The target is an ESAT-6-like protein from Bacillota, a member of a family of small, helical, secreted proteins. Its site is a long, largely hydrophobic stretch of helical surface, bordered by charged side chains.

Target sequence: MAGSKFSVETNALKKSSQFIKDKTSNYEAQVKNLYAEIANLRAEWQGQSSDTFNNKIEGYRNDFQELSKVLQTYSDFLKTTAERYEKTENAIKDSANSLNVGK

The starting design is an 84-residue helical minibinder: MEENFDELLERLRKRIKKARKSGNKDAAKILKLVLEYIRAYLKVKSEVVDEVEEVSREIGSEEAKELLEQMKEVLDRMEERLSS

Backbone model:
């Protein structure tokens, strides 16, 4: 059924879910690489590091993890919502076909 | 705010320059990586948050609103941490 508002919303939800998921995955990879590099630098570092700087770095890591979790949850929510819309759309089509059979 | 992030980035650039002048190459490199982290965060905020807000408006469900608010709370905390 071309042009259905239901179909347009469903496709848009799927696209948005995948977009958010892909961007979040790239973001997680960037953060992972950043913290691996920080760990390598600290392993080579024989001197003192500022407690304030280290606290900020670990705080940013925790915030990244929370943000990634919320974004992945949102992406999963969009995917589930699109699947529910598809199920409802198919049920409407099936009901319409039953009516057309003449009962 | 953009002004707050611009000021933070400028302070980080100055700390990197100071660390280089004192010969502390490890500190300069770590600070540069933190700068790149903040830039990546800001890019995701501008690209992904706009999409989430637009889609949440279209759905209009309470579930979408709750997830959007959770996302905004995390972003606000990150911005406060970056400003302090």
């Amino acid at each position: 059924m071309a042009g259905s508002k239901f179909s347009v919303e469903t496709n848009a939800l799927k696209k948005s879910s995948q977009f958010i998921k892909d961007k979040t995955s790239n973001y997680e990879a960037q953060v992972k690489n950043l913290y691996a590099e920080i760990a390598n630098l600290r392993a080579e570092w024989q001197g003192q590091s500022s407690d304030t700087f280290n606290n900020k770095i670990e705080g940013y890591r925790n915030d990244f993890q929370e943000l990634s979790k919320v974004l992945q949850t949102y992406s999963d929510f969009l995917k589930t919502t699109a699947e529910r819309y598809e199920k409802t759309e198919n049920a409407i089509k099936d009901s319409a076909n039953s009516l057309n059979v003449g009962k | 705010m953009e002004e707050n992030f611009d000021e933070l980035l400028e302070r980080l650039r100055k700390r990197i320059k100071k660390a280089r002048k004192s010969g502390n190459k490890d500190a300069a490199k770590i600070l540069k990586l933190v700068l790149e982290y903040i830039r990546a965060y800001l890019k995701v905020k501008s690209e992904v948050v706009d999409e989430v807000e637009e889609v949440s408006r279209e759905i209009g469900s309470e579930e979408a609103k709750e997830l959007l608010e959770q996302m905004k709370e995390v972003l606000d905390r990150m911005e406060e941490r970056l400003s302090s």

The binder's second and third helices lie along the site, from target Trp45 and Phe53, past Tyr60 and Leu67, to Tyr74 and Phe77. All structures and binding effects described here are computed predictions, not laboratory measurements. Each step edits the reference, meaning the best binder so far, and is compared with it.

Q: What does Asn4Glu + Lys29Tyr do to the starting design?

A: The modelled interaction is about the same, and neither edit is kept. Binder position 4 has no lasting contact with the target in either form, and Tyr29 rests against target Leu41 as the lysine does.

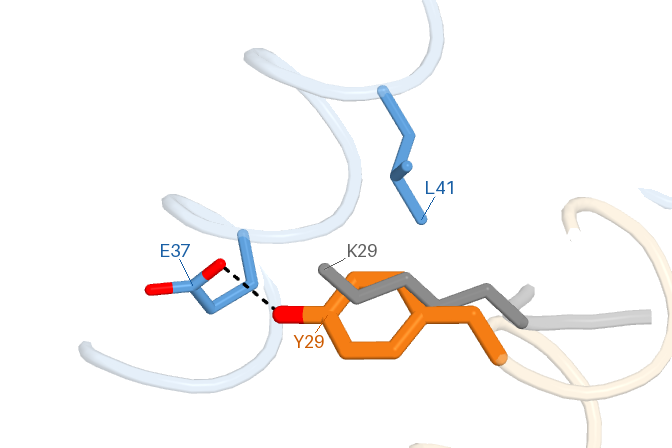
Lys29Tyr is shown with the old side chain in gray, the new one in orange, and target Glu37 and Leu41 in blue. Throughout, dashed lines are the polar contacts of just the one model drawn; only those that persist from model to model count as bonds in the text.

Q: How does Ile30Phe fare?

A: It is level by the score, so Ile30 stays. The isoleucine touches target Leu41, Trp45 and Phe53, while the larger ring keeps Leu41 and Phe53 but misses Trp45.

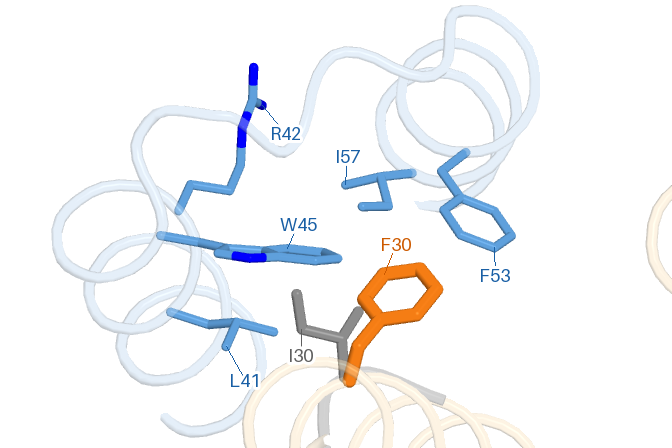
Ile30Phe is shown among target Leu41, Trp45 and Phe53.

Q: What comes of Val52Asn + Met78Lys?

A: The modelled interaction gets weaker, and the pair is dropped. Asn52 still hydrogen-bonds to target Tyr74, but binder Ser56 stops doing so. Lys78 trades the methionine's contacts with target Asp63 and Leu67 for a salt bridge to Glu66. Either loss could be responsible.

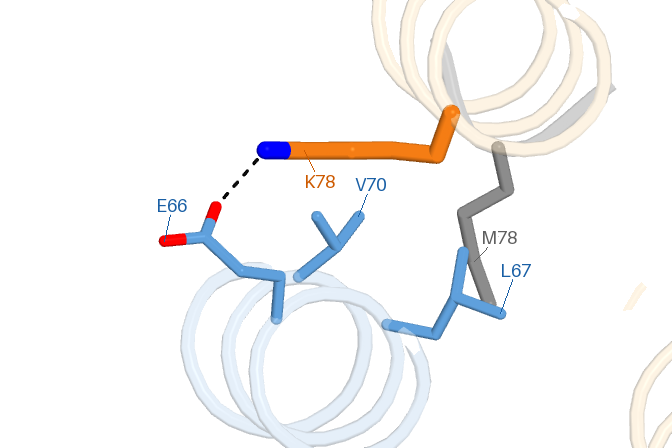
Met78Lys is shown near target Glu66 and Leu67, with the old binder overlaid on the new pose.

Q: What about Leu9Ala + Ile30Glu?

A: This design is superior by the score and becomes the reference. Position 9, in the first helix, makes no consistent target contact. Glu30 keeps only target Phe53 of the isoleucine's partners, but binder Lys32 gains a salt bridge to target Glu37, and binder Leu33 reaches target Ile57 and Tyr60. The benefit may come from this resettling, though neither edit can be credited alone.

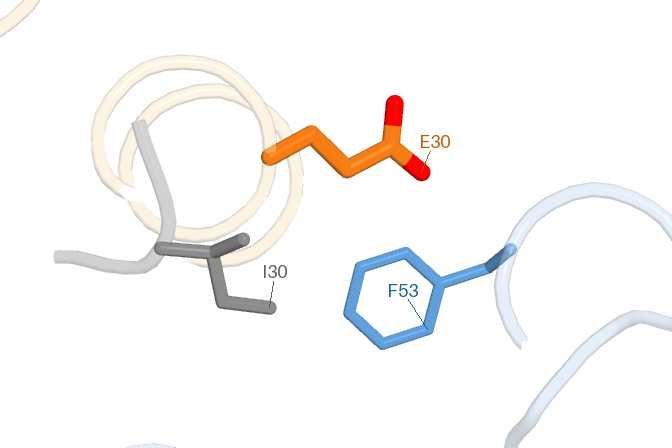
Ile30Glu is shown beside target Phe53, with the old binder overlaid on the new pose.

Q: What happens with Leu68Met + Met71Tyr?

A: The modelled interaction gets much weaker, so the reference stands. Position 68 only grazes target Tyr74 either way. Met71 lies against target Val70 and Leu71, whereas Tyr71 meets Leu67 and Leu71. A rigid ring may fit here less well than a flexible chain.

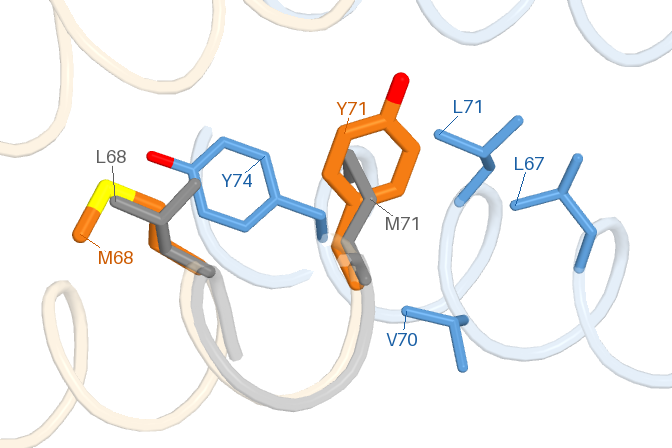
Leu68Met + Met71Tyr is shown with target Leu67, Val70, Leu71 and Tyr74.

Q: How does Glu47Tyr + Val52Phe compare?

A: It is far inferior by the score and is discarded. Tyr47 touches target Phe19 and Lys23 but cannot make the glutamate's salt bridge to that lysine. Phe52 keeps target Tyr74 and adds Ile20 and Leu71. The lost charge pair or the added bulk may outweigh the new contacts.

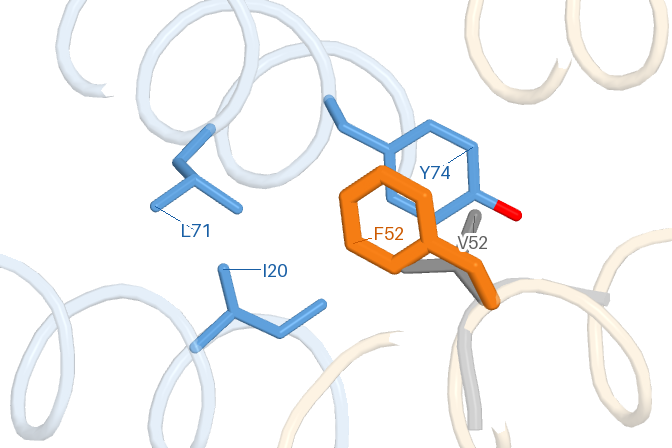
Val52Phe is shown with target Ile20, Leu71 and Tyr74.

Q: What is the effect of Arg77Met + Arg81Gln?

A: The modelled interaction gets much weaker, and both arginines stay. Arg77 forms salt bridges with target Asp63 and Glu66, and Arg81 with Asp63. Met77 has no stable partner, and Gln81 retains only target Tyr60, suggesting that this acidic patch favors positive charge.

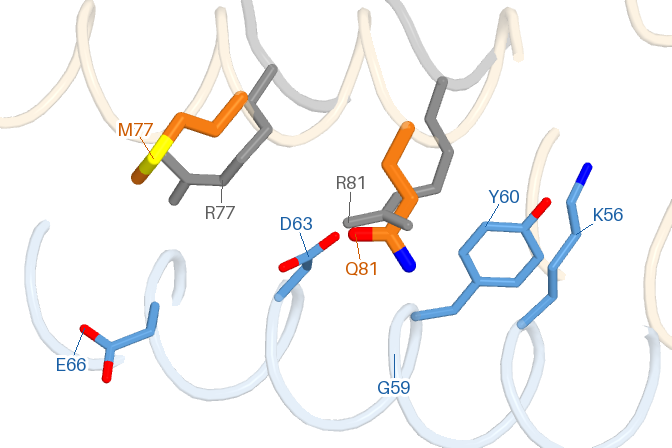
Arg77Met + Arg81Gln is shown opposite target Tyr60, Asp63 and Glu66.

Q: Where does Lys29Tyr + Leu33Ser lead?

A: The result is inferior by the score and is not kept. Tyr29 adds target Trp45 to its Leu41 contact, but small, polar Ser33 only brushes target Leu34, Ile38, Ile57 and Tyr60, where the leucine nestles. Since Lys29Tyr is part of an earlier neutral pair, the serine is the likelier cause.

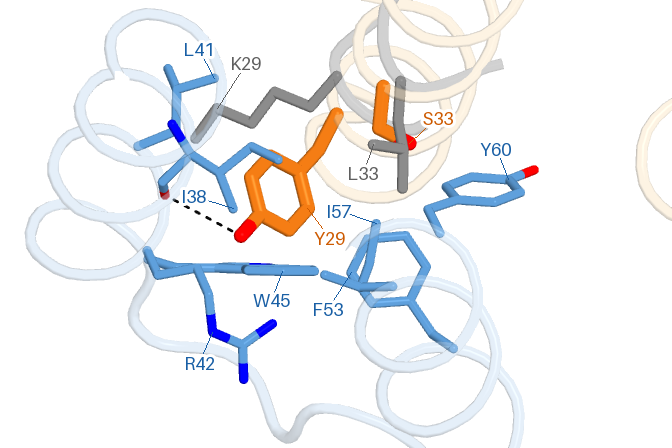
Lys29Tyr + Leu33Ser is shown with target Ile38, Leu41, Trp45 and Tyr60.

Q: What does Asp26Asn + Val74Ile change?

A: The modelled interaction holds about steady, and the reference is unchanged. Asn26 adds a hydrogen bond to its existing neighbor, target Trp45, and Ile74 reaches target Val70 as well as Glu66 and Leu67. Losses elsewhere, including at binder Leu33, may offset these gains.

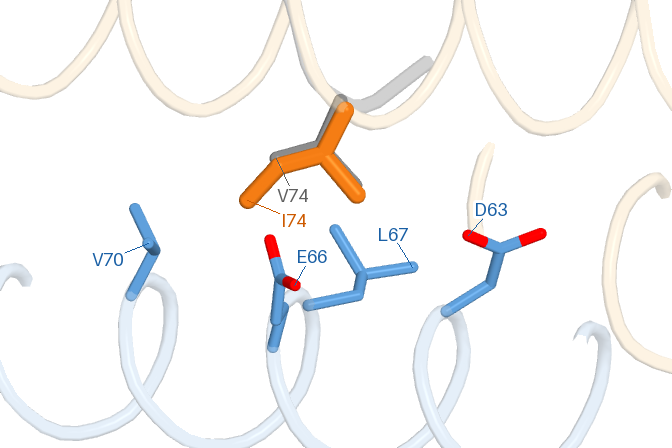
Val74Ile is shown beside target Glu66, Leu67 and Val70.

Q: And Tyr37Met + Val52Ala?

A: The pair is roughly even by the score and is not adopted. Met37 gives up the tyrosine's hydrogen bond to target Asp63, keeps Tyr60 and Phe64, and adds Leu34 and Ile57. Ala52 preserves the contact and backbone hydrogen bond with target Tyr74, which apparently need little side chain.

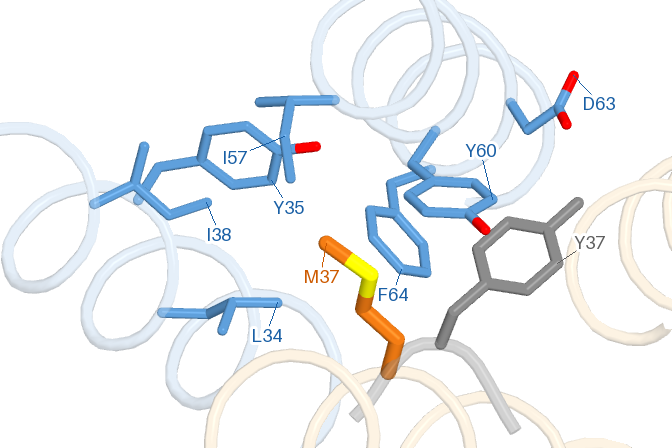
Tyr37Met is shown among target Leu34, Ile57, Tyr60, Asp63 and Phe64.

Q: What does Leu33Ile do?

A: The modelled interaction gets stronger, making this the new reference. Ile33 keeps target Leu34, Ile38 and Tyr60 and lets go of Ile57, while binder Glu30 picks up target Trp45. The different branching may fit better, but the contacts alone do not explain the gain.

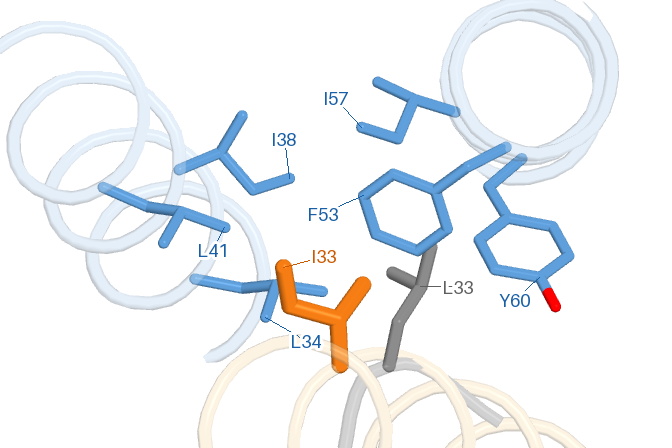
Leu33Ile is shown among target Leu34, Ile38, Ile57 and Tyr60.

Q: How does Glu58Phe + Ile59Trp turn out?

A: It is far inferior by the score and is set aside. Phe58 replaces a like-charge approach to target Glu9 with a packing contact. Trp59 keeps target Leu13 but leaves Phe77 for Thr81 and Tyr85. Binder Ala40 and Val44 also lose contacts, so the two large rings may disturb how the helix sits.

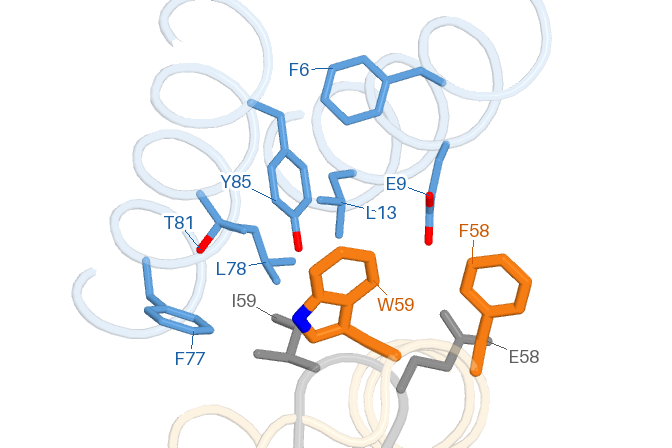
Glu58Phe + Ile59Trp is shown with target Glu9, Leu13, Phe77, Thr81 and Tyr85.

Q: What follows from Tyr37Arg + Met78Ile?

A: The modelled interaction gets much weaker, and neither edit is kept. The binder shifts on the target, and Arg37 abandons target Tyr60, Asp63 and Phe64, merely skimming Leu34. Ile78 retains target Asp63 and Leu67 and adds Phe64. A long, charged chain in the mostly hydrophobic surroundings of position 37 is a plausible cause.

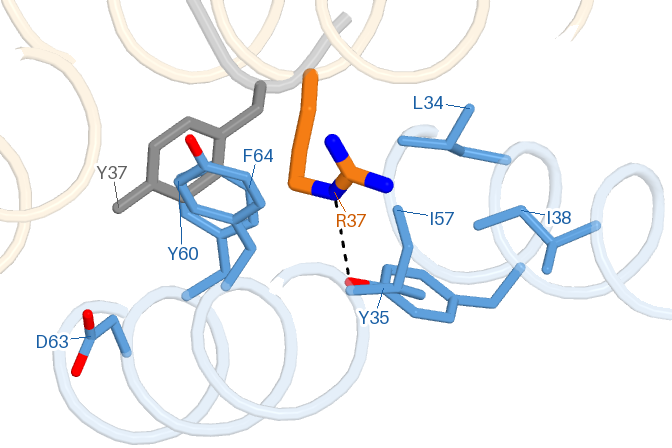
Tyr37Arg is shown with target Leu34, Tyr60, Asp63 and Phe64.

Q: What if Glu30Ile + Ile33Leu restores two starting residues?

A: The design is far inferior by the score, so Glu30 and Ile33 remain. Position 30 touches target Trp45 and Phe53 either way, but Leu33 holds only target Leu34, losing Ile38 and Tyr60. Binder Ala9 is still present, which suggests that it cannot sustain the earlier gains by itself.

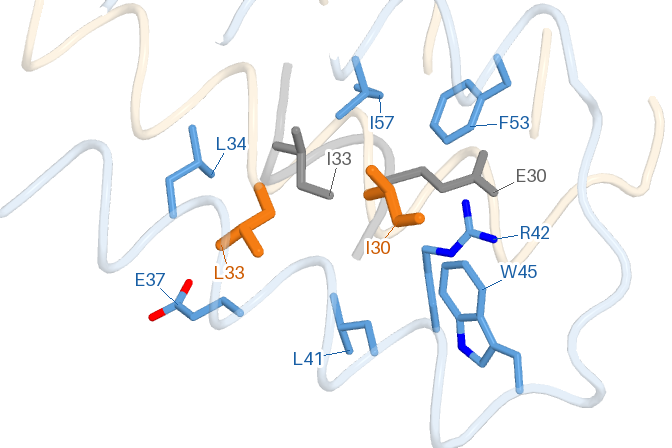
Glu30Ile + Ile33Leu is shown with target Leu34, Trp45 and Phe53.

Q: How does the design respond to Glu63Val?

A: The modelled interaction is essentially unchanged, and the glutamate stays. Both side chains lean on target Phe77, so a more hydrophobic residue seems to add nothing here.

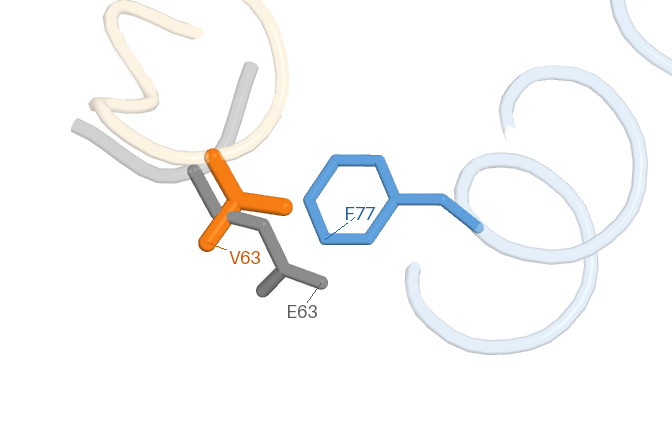
Glu63Val is shown beside target Phe77.

Q: What results from Val44Gln + Arg81Leu?

A: The modelled interaction gets much weaker, and the reference holds. Gln44 loses the valine's snug contact with target Tyr27, Leu67 and Leu71. Leu81 stays against target Gly59 and Tyr60 without the salt bridge to Asp63. The binder also moves, bringing its first helix onto the target, and either edit might drive that.

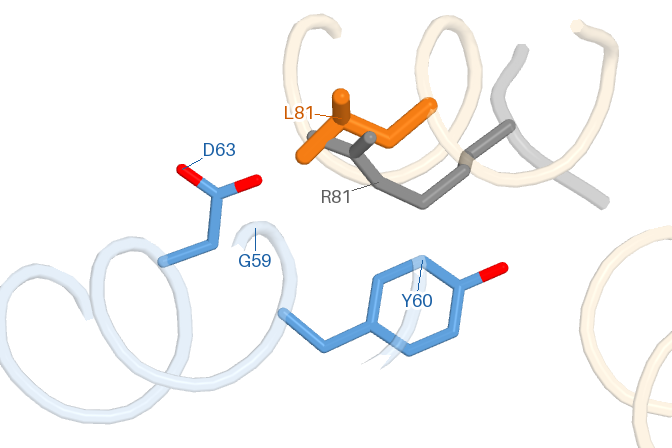
Arg81Leu is shown with target Gly59, Tyr60 and Asp63.

Q: How does Val74Leu + Arg81Lys do?

A: It is inferior by the score and is dropped. Leu74 meets target Glu66 and Leu67 as the valine does. Lys81 keeps the salt bridge to target Asp63 and hydrogen-bonds to the Gly59 backbone, but no longer lies against Tyr60. Arginine's shape may matter along with its charge, though the leucine could also contribute.

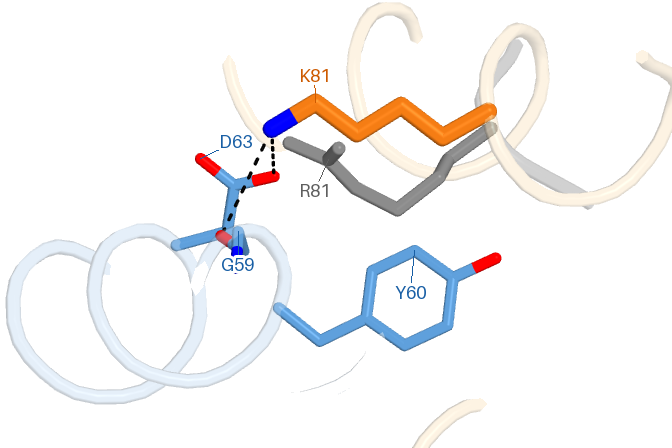
Arg81Lys is shown with target Gly59, Tyr60 and Asp63.

Q: What happens with Met71Ala?

A: The modelled interaction gets weaker, so Met71 stays. The methionine spans target Val70, Leu71 and Tyr74, whereas alanine scarcely reaches Leu67 and Val70, probably leaving hydrophobic space unfilled.

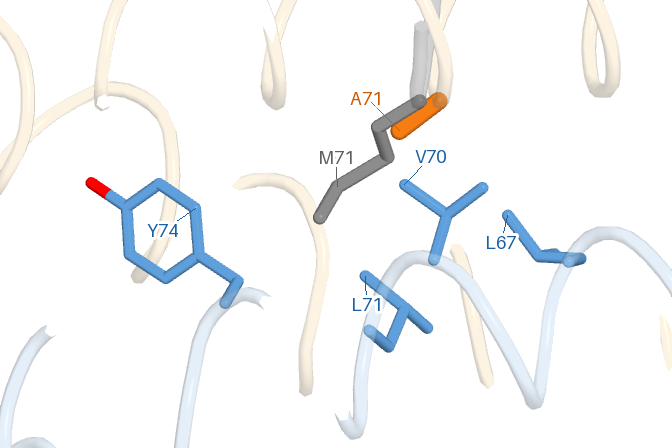
Met71Ala is shown with target Leu67, Val70, Leu71 and Tyr74.

Q: What comes of Tyr37Ala + Ala40Ile?

A: The pair is superior by the score and becomes the reference. Ala37 still touches target Tyr60 and Phe64, though the hydrogen bond to Asp63 is gone. Where Ala40 meets only target Tyr27, Ile40 also covers Gln30, Val31 and Leu34. Moving bulk one helical turn along may match the surface better, but the two effects cannot be separated.

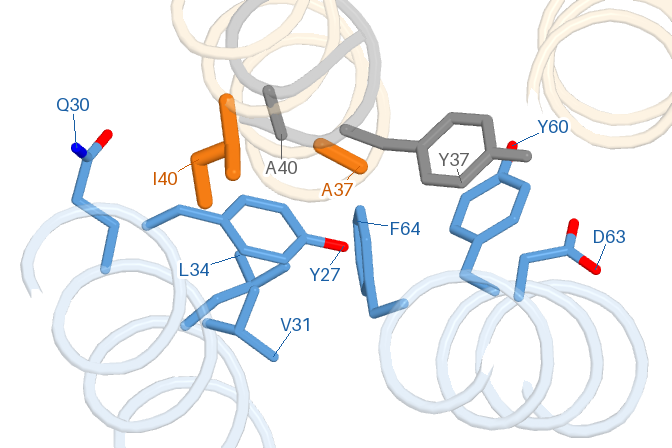
Tyr37Ala + Ala40Ile is shown with target Tyr27, Gln30, Val31, Leu34, Tyr60 and Phe64.

Q: Which design is best overall?

A: It is the one carrying Leu9Ala + Ile30Glu + Leu33Ile + Tyr37Ala + Ala40Ile. It is far superior to the start by the score, and its interface is predicted with confidence.

Final sequence: MEENFDELAERLRKRIKKARKSGNKDAAKELKIVLEAIRIYLKVKSEVVDEVEEVSREIGSEEAKELLEQMKEVLDRMEERLSS

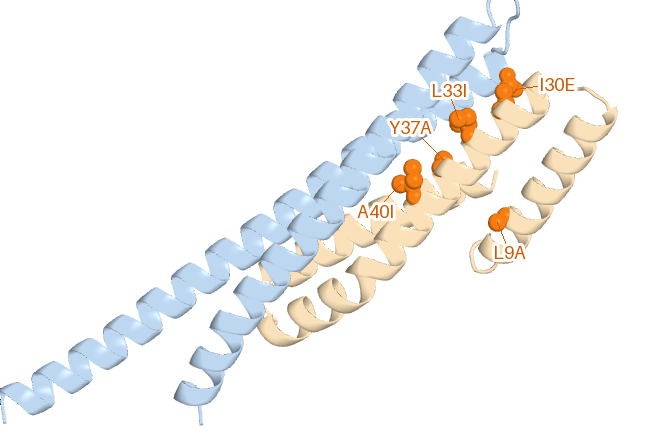
The whole final complex is shown with the target in pale blue, the binder in pale orange, and side chains that differ from the start as orange spheres.

Q: What does this target want from a binder?

A: The predictions favor hydrophobic side chains sized to the site. On the binder's second helix, that means isoleucine at 33 against target Leu34 and Ile38, and alanine at 37 paired with isoleucine at 40. Glu30, beside target Phe53, belongs to the favored set, though it is never tested alone. Binder Val52 and Ser56 hold target Tyr74 through hydrogen bonds, and binder Ile59 covers target Leu13 and Phe77. On the third helix, the predictions favor methionine at 71, hydrophobic residues at 74, 75 and 78 over target Leu67, and arginines at 77 and 81 facing target Glu66 and Asp63.

They disfavor shrinking binder Met71 to alanine. On the less certain evidence of paired edits, they also disfavor replacing the arginines, putting serine at 33, arginine at 37, glutamine at 44 or lysine at 78, and adding large rings at 47, 52, 58, 59 or 71. Extra contacts alone do not ensure stronger predicted binding, so each edit is best judged together with what it displaces elsewhere along the helices.